# Side-chain replacements in a minibinder against a uracil-DNA glycosylase-like protein

The target was a uracil-DNA glycosylase-like domain-containing protein from a Candidatus Bathyarchaeota archaeon.

Target sequence: MRVCTPFLDRQLKVIKPRIIMTLGRHSTAYIFSKMGIKFYGITRVHGRVYEAEFLGWKCYVIPTFHPAAALYNVNLRDDLLEDLLKMKSILEASEKS

Starting minibinder: NEEEEEEEEVNALLWFLLQVMKLVPKGSQVTVPVQMMDADKGRDVLSQPLFTFLRTPKGIEVDMNLSGMSKKLRKKFERRAKKLVKEFN

Predicted starting complex, target first:
Amino acid sequence: MRVCTPFLDRQLKVIKPRIIMTLGRHSTAYIFSKMGIKFYGITRVHGRVYEAEFLGWKCYVIPTFHPAAALYNVNLRDDLLEDLLKMKSILEASEKS
Amino acid sequence: NEEEEEEEEVNALLWFLLQVMKLVPKGSQVTVPVQMMDADKGRDVLSQPLFTFLRTPKGIEVDMNLSGMSKKLRKKFERRAKKLVKEFN
């Protein structure tokens, strides 16, 4: 298996995001590999909130469907919006003083 | 056709990112690396990141580094991003 995106690792080290939303199966599988977590499919994991630690910073990882999938299955739009509300809840919790 | 399908897929992605920007606090920065690029394409290795959205007091600003994309695809992304930002603002 080849390492497909070493430059993405460098970008994450610079950005140090608090929340990573992975859109679709490919980006989710990539991020899960960096977390050491097995990926069993986007339908199974979407909307779940994972805590990850990358080289000295902590962040949340929230998988969801790729928005283009809603063009082919309109039911996924509600799933996308519901998953986005999970991110909102995390942001509101972190802003609490 | 393929161009119309690609256009609709880009619009769907940008629509979703606009929803994200509506939820983040002012001063937040949302950076979107290209998730659909194939690692076998050398051009994708050269272009990172491609989208940066900033939540400002006036609304949303977008900055796109699309140098790894064809000129045709880059123009499509730029046009649609500006349209969605205008709709937000």

All structures and binding outcomes described here came from computation, and none was measured.

## 1. Binder position 9

Leucine in place of Glu9 left computed binding essentially unchanged from the starting design, the first reference. On the binder's first helix, glutamate had rested against target Ala68 and Leu71 and hydrogen-bonded to Tyr72. Leucine only grazed target His66 and Ala68, suggesting that the hydrogen bond was dispensable.

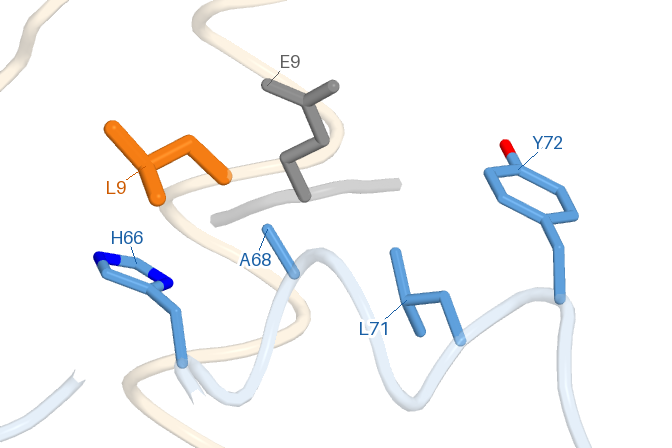
Leucine in place of Glu9 near target His66, Ala68, Leu71 and Tyr72, with the old side chain gray, the new one orange and target residues blue. These views use one predicted model apiece and draw its polar contacts as dashes; a bond that most other predictions lack is treated as absent in the text.

## 2. Binder positions 12, 20 and 44

Methionine in place of Ala12, tryptophan in place of Val20 and arginine in place of Asp44 together made little difference in silico. The larger helix residues reached further, Met12 adding target Ala68 and Trp20 adding Met87, Lys88 and Leu91, while loop position 44 stayed unengaged. Contacts lost by binder Pro25 and Thr31 may have offset these gains.

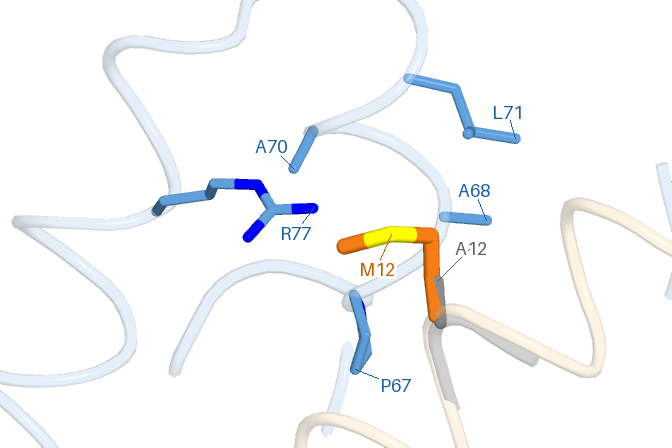
Methionine in place of Ala12, with target Pro67, Ala68 and Leu71.

## 3. Binder positions 9, 39 and 44

Predicted binding held level with isoleucine in place of both Glu9 and Ala39 and glutamate in place of Asp44. Ile9 retained only target Ala68, and neither loop position engaged the target. Losing the hydrogen bond to target Tyr72 again appeared tolerable.

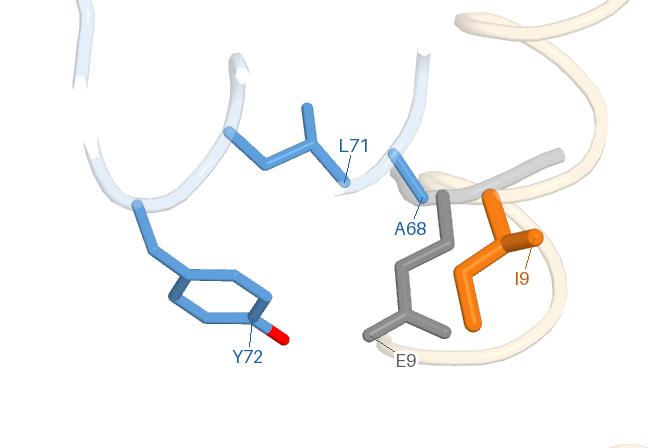
Isoleucine in place of Glu9, with target Ala68, Leu71 and Tyr72.

## 4. Binder position 23

With methionine in place of Leu23, the modelled interaction was about as strong as before. Both residues lay against target Leu84 and Lys88 from the first helix, so one hydrophobic side chain could apparently substitute for another of similar size.

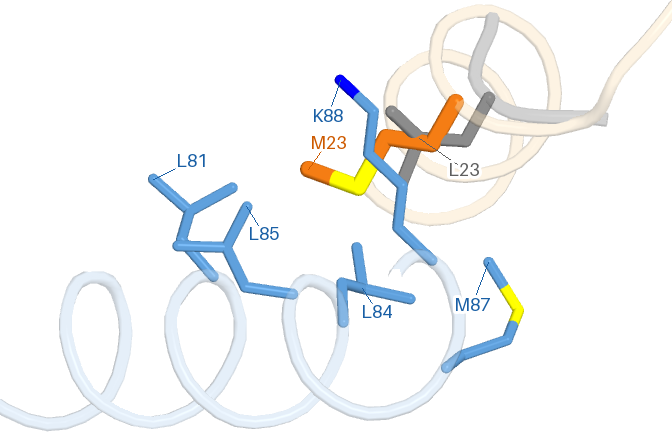
Methionine in place of Leu23, with target Leu84, Leu85 and Lys88.

## 5. Binder positions 16, 33 and 39

The candidate with arginine in place of Phe16, histidine in place of Pro33 and tryptophan in place of Ala39 underperformed severely in silico. No reliable binding arrangement emerged. Phe16 had occupied a hydrophobic patch of target Met21, Leu23, Pro67, Leu80 and Leu84, so introducing a charge there was a plausible cause, although not an isolated one.

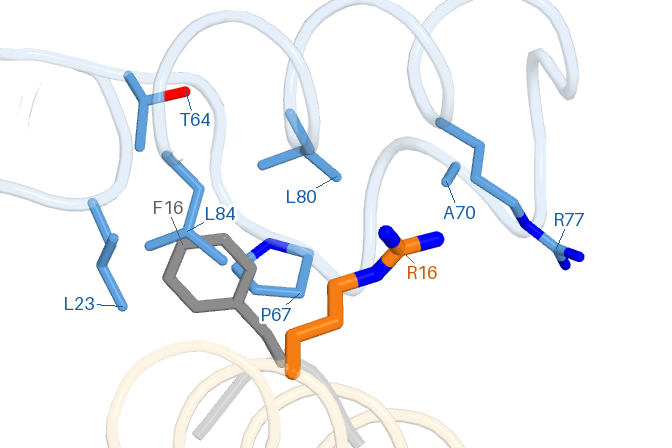
Arginine in place of Phe16, laid onto the earlier pose, with target Leu23, Pro67, Leu80 and Leu84.

## 6. Binder position 39

Isoleucine in place of Ala39, this time alone, had no appreciable effect on computed binding. Neither side chain made lasting contact from this loop, so the added hydrophobic surface presumably had nothing to bury against.

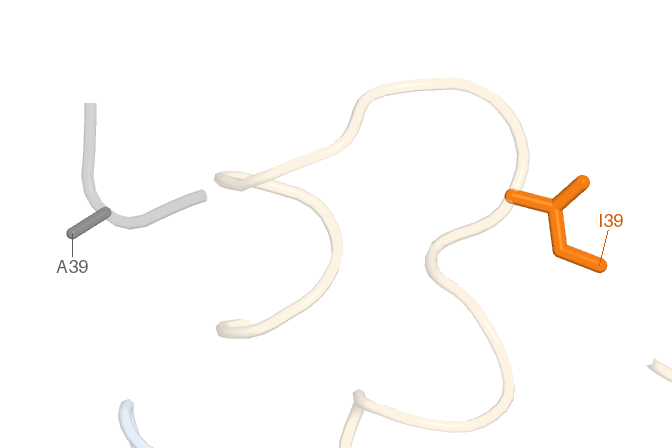
Isoleucine in place of Ala39, with the old binder laid onto the new pose and no target residue close enough to draw.

## 7. Binder positions 8, 9 and 45

Phenylalanine in place of both Glu8 and Glu9, with leucine in place of Val45, performed much like the reference in silico. Phe8 covered target Ala68, Leu71 and Tyr72, the former partners of Glu9, while Phe9 met His66. Loop residue Leu45 loosened its contact with target Phe7. Contacts seemed largely redistributed, and the starting design remained the reference.

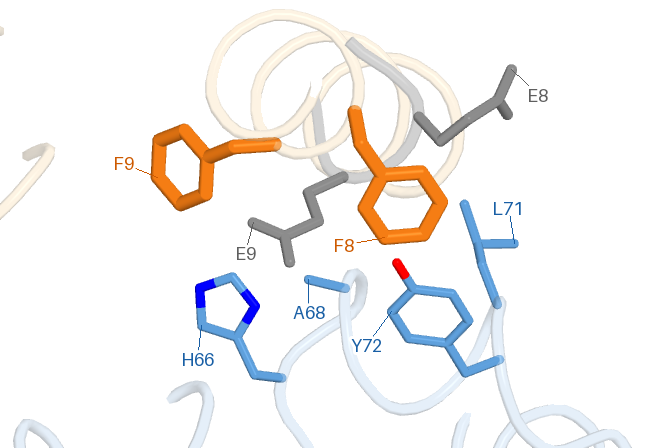
Phenylalanine in place of Glu8 and Glu9, with target His66, Ala68, Leu71 and Tyr72.

## 8. Binder positions 27, 33 and 67

With lysine in place of Gly27, methionine in place of Pro33 and phenylalanine in place of Ser67, the candidate was predicted to bind far more tightly. It became the reference.

In the binder's first strand, Pro33 had touched target Leu8. In the shifted pose, Met33 lay against target Ile20 and formed a backbone hydrogen bond with Met21. Proline lacks an amide hydrogen, so its removal may have allowed pairing with the target's strand. Lys27 only brushed target Glu95 and Phe67 had no steady partner, but the individual contributions were not separated.

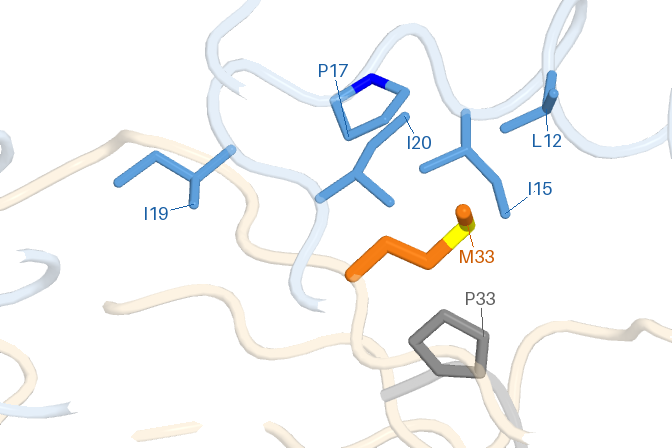
Methionine in place of Pro33, with the old binder laid onto the new pose, near target Leu12, Ile15, Ile19 and Ile20.

## 9. Binder position 8

Computed binding fell sharply with isoleucine in place of Glu8. Both residues touched target Tyr72, so local contacts did not explain the result. The pose moved, however, and binder Val30, Thr31 and Met33 lost their packing against target Leu91, Pro17 and Ile20, respectively.

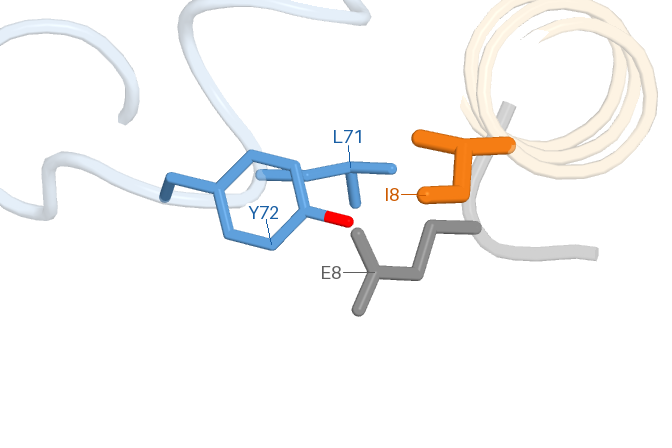
Isoleucine in place of Glu8, with target Leu71 and Tyr72.

## 10. Binder positions 20, 33 and 65

Leucine in place of Val20, phenylalanine in place of Met33 and isoleucine in place of Asn65 made the modelled interaction much weaker. Leu20 kept target Leu84, and Ile65 lost a marginal contact with Gln11. Phe33 lay against target Leu8, Gln11, Leu12 and Ile15, without the backbone bond to Met21. The rigid ring may have hindered strand pairing.

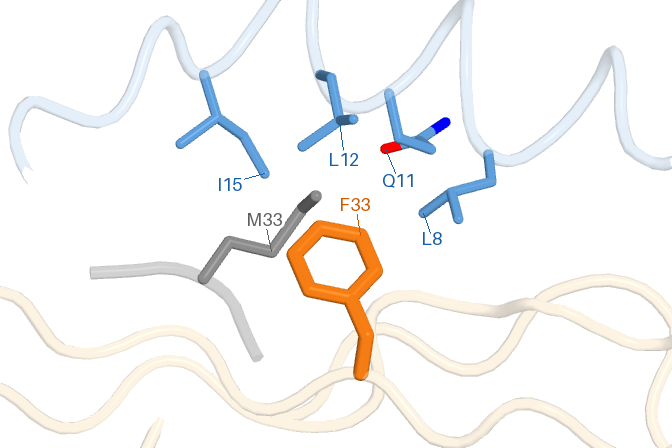
Phenylalanine in place of Met33, with the old binder laid onto the new pose, near target Leu8, Gln11, Leu12 and Ile15.

## 11. Binder position 23

Aspartate in place of Leu23 was predicted to bind far more weakly. Leucine had covered target Leu84, Leu85 and Lys88, whereas aspartate engaged none of them. Given the earlier tolerance of methionine, this site apparently needed hydrophobic bulk, even beside a lysine.

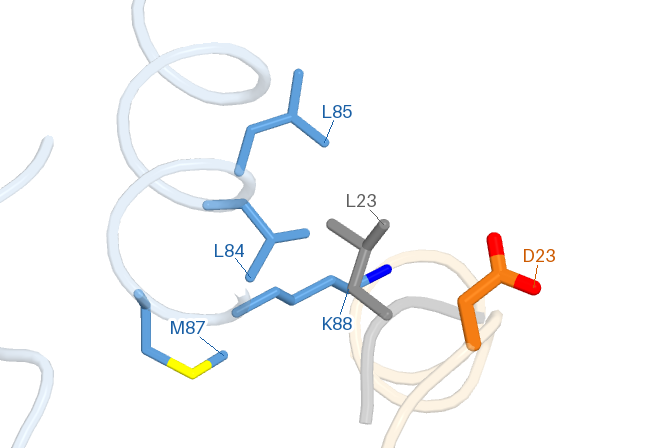
Aspartate in place of Leu23, with target Leu84, Leu85 and Lys88.

## 12. Binder positions 15, 16 and 46

Computed binding dropped steeply with histidine in place of Trp15, valine in place of Phe16 and phenylalanine in place of Leu46. The complex could not be modelled with confidence. Trp15 had spanned target Leu71, Arg77, Leu80 and Leu81, and Leu46 had touched Cys4. Shrinking both neighboring aromatics probably removed much of the helix's buried surface.

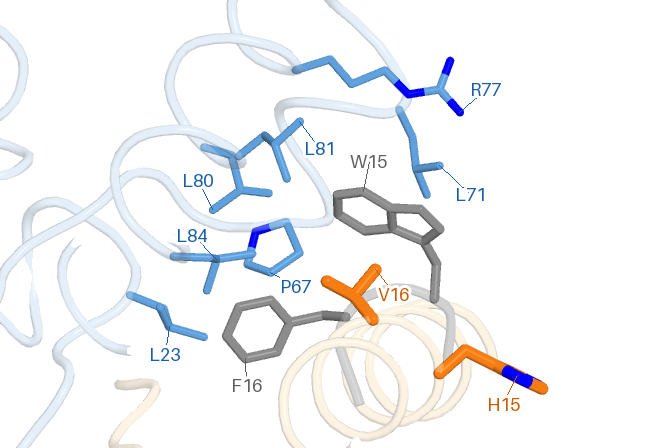
Histidine in place of Trp15 and valine in place of Phe16, with target Leu23, Pro67, Leu71, Leu80 and Leu81.

## 13. Binder positions 13, 15 and 46

Tyrosine in place of Leu13, aspartate in place of Trp15 and phenylalanine in place of Leu46 underperformed markedly in silico. Tyr13 gained packing against target Leu23, His66 and Pro67, but Asp15 and Phe46 lost their partners. The tyrosine seemingly could not compensate, and aspartate formed no salt bridge with target Arg77.

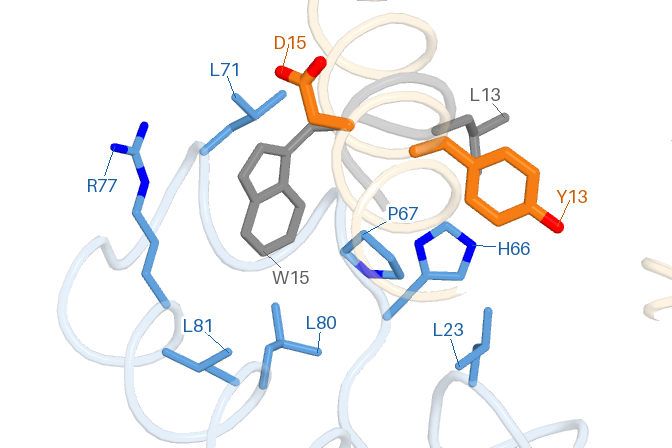
Tyrosine in place of Leu13 and aspartate in place of Trp15, with target His66, Pro67, Arg77 and Leu81.

## 14. Binder positions 11, 16 and 34

The modelled interaction weakened greatly with phenylalanine in place of Asn11, arginine in place of Phe16 and glutamine in place of Val34. Phe11 found no partner, and Gln34 traded packing against target Leu23 for a hydrogen bond to His66. Arg16 touched target Leu81 and Leu84 but left Leu23, Pro67 and Leu80, consistent with a charge avoiding that hydrophobic patch.

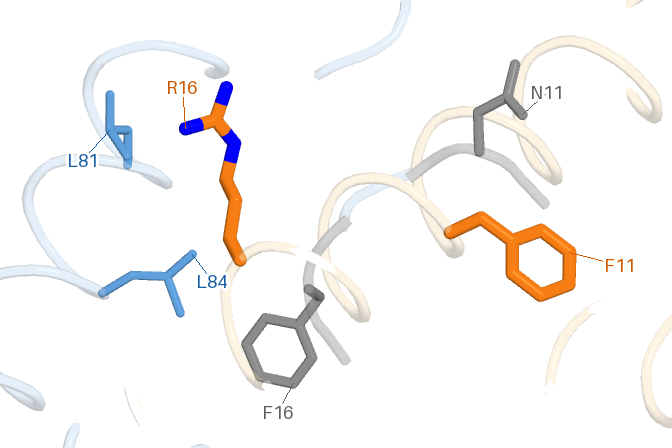
Arginine in place of Phe16 and phenylalanine in place of Asn11, with the old binder laid onto the new pose, near target Leu81 and Leu84.

## 15. Binder positions 13, 16 and 46

Alanine in place of Leu13 and methionine in place of both Phe16 and Leu46 gave much weaker predicted binding. Met16 kept the phenylalanine's partners, Ala13 lost a faint contact with target His66, and Met46 left Cys4 to graze Phe7. A flexible chain may have filled the patch less well than a ring, although the contacts did not establish this.

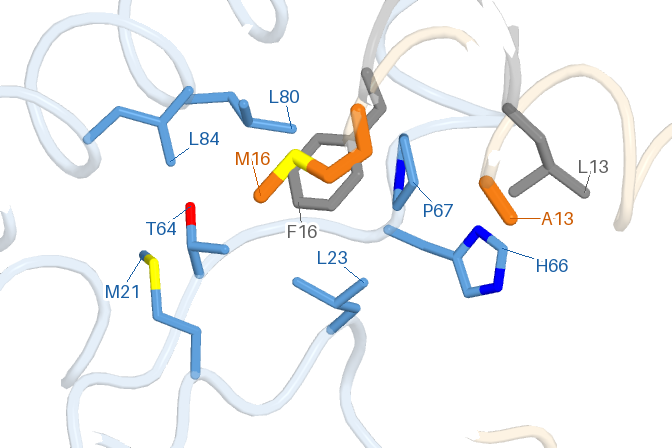
Methionine in place of Phe16 and alanine in place of Leu13, with target Leu23, His66, Pro67 and Leu84.

## 16. Binder position 65

Glutamine in place of Asn65 outperformed the reference in silico and succeeded it. From the third strand, the longer amide packed against target Gln11, which asparagine had scarcely reached. As the pose adjusted, binder Met33 gained target Ser27 and Tyr30, and binder Gln35 made a backbone hydrogen bond to Ser27. The benefit may therefore have been partly indirect.

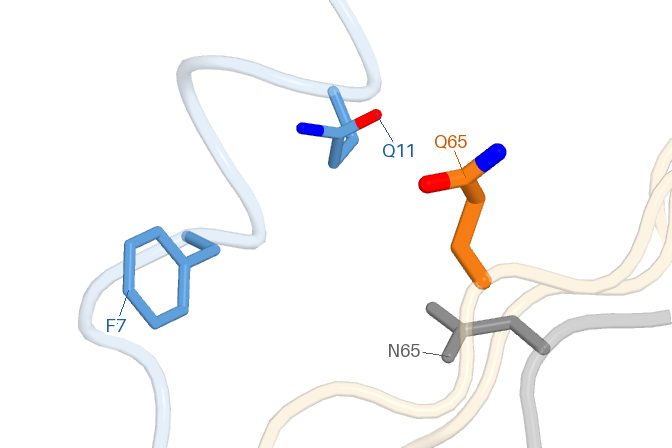
Glutamine in place of Asn65, with target Phe7 and Gln11.

## 17. Binder positions 20, 48 and 49

Computed binding went up with leucine in place of Val20 and methionine in place of both Gln48 and Pro49, and all three were carried forward. Valine had only skimmed target Leu84, whereas leucine reached Leu84 and Met87. In the second strand, Met48 kept target Leu8 and Ser27, and Met49 stayed unengaged. Fuller hydrophobic packing may have helped, but Leu20 had also appeared in the much weaker candidate 10 and was never tested alone.

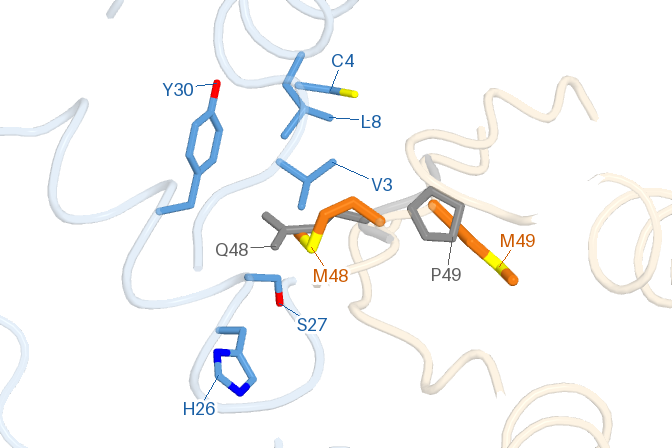
Methionine in place of Gln48 and Pro49, with target Leu8, His26 and Ser27.

## 18. Binder positions 28, 33 and 46

Aspartate in place of Ser28, with isoleucine in place of both Met33 and Leu46, was predicted to bind more weakly. Asp28 gave up target Leu91 and, despite a salt bridge with Arg18, brought negative charge near target Glu95. Ile33 kept the backbone bonds but exchanged target Tyr30 for Ile20, and Ile46 lost target Met1. Repulsion or altered packing could have been responsible.

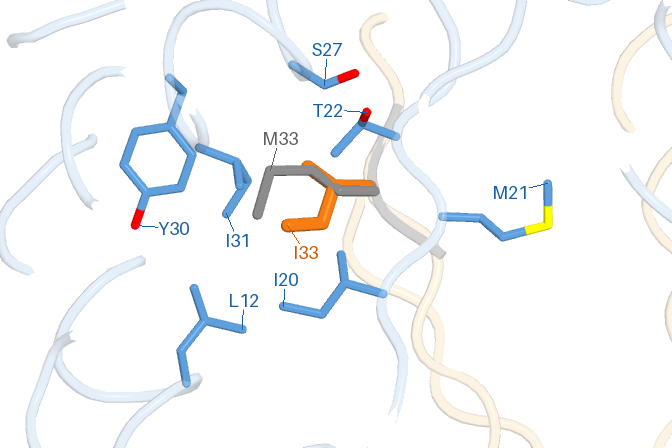
Isoleucine in place of Met33, with target Leu12, Ile20, Met21, Ser27 and Tyr30.

## The final design and the target's preferences

Candidate 17 was the best overall and was predicted to bind far more tightly than the starting design, with a confidently modelled interface. It carried Leu20, Lys27, Met33, Met48, Met49, Gln65 and Phe67.

Final sequence: NEEEEEEEEVNALLWFLLQLMKLVPKKSQVTVMVQMMDADKGRDVLSMMLFTFLRTPKGIEVDMQLFGMSKKLRKKFERRAKKLVKEFN

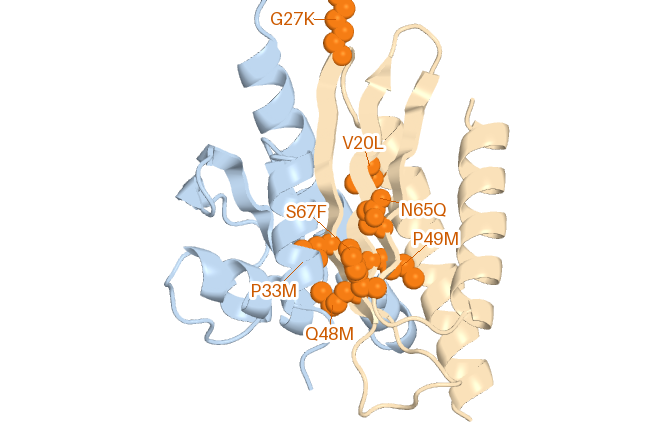
The final complex, with the target pale blue, the binder pale orange and side chains differing from the start as orange spheres.

The predictions favored a hydrophobic helix face with Trp15 against target Arg77 and Leu81, Phe16 in the patch around target Leu23, Pro67 and Leu80, and aliphatic residues at binder positions 20 and 23 against target Leu84. Every candidate altering Trp15 or Phe16 fared far worse, though always alongside other replacements.

They also favored backbone pairing of binder Thr31 and Met33 with target Ile19, Met21 and Leu23, with methionine packing against target Leu12, Ser27, Tyr30 and Ile31. Glutamine at binder position 65 suited target Gln11, and binder Phe67 ultimately covered target Cys4, Phe7, Leu8 and Gln11.

Binder positions 9, 39 and 44 tolerated change in the starting design without predicted gain. The computed results argued against aspartate at position 23 and isoleucine at 8 and, less directly, against charged or smaller residues at 15 and 16, proline or aromatic rings at 33, and an acid near target Glu95.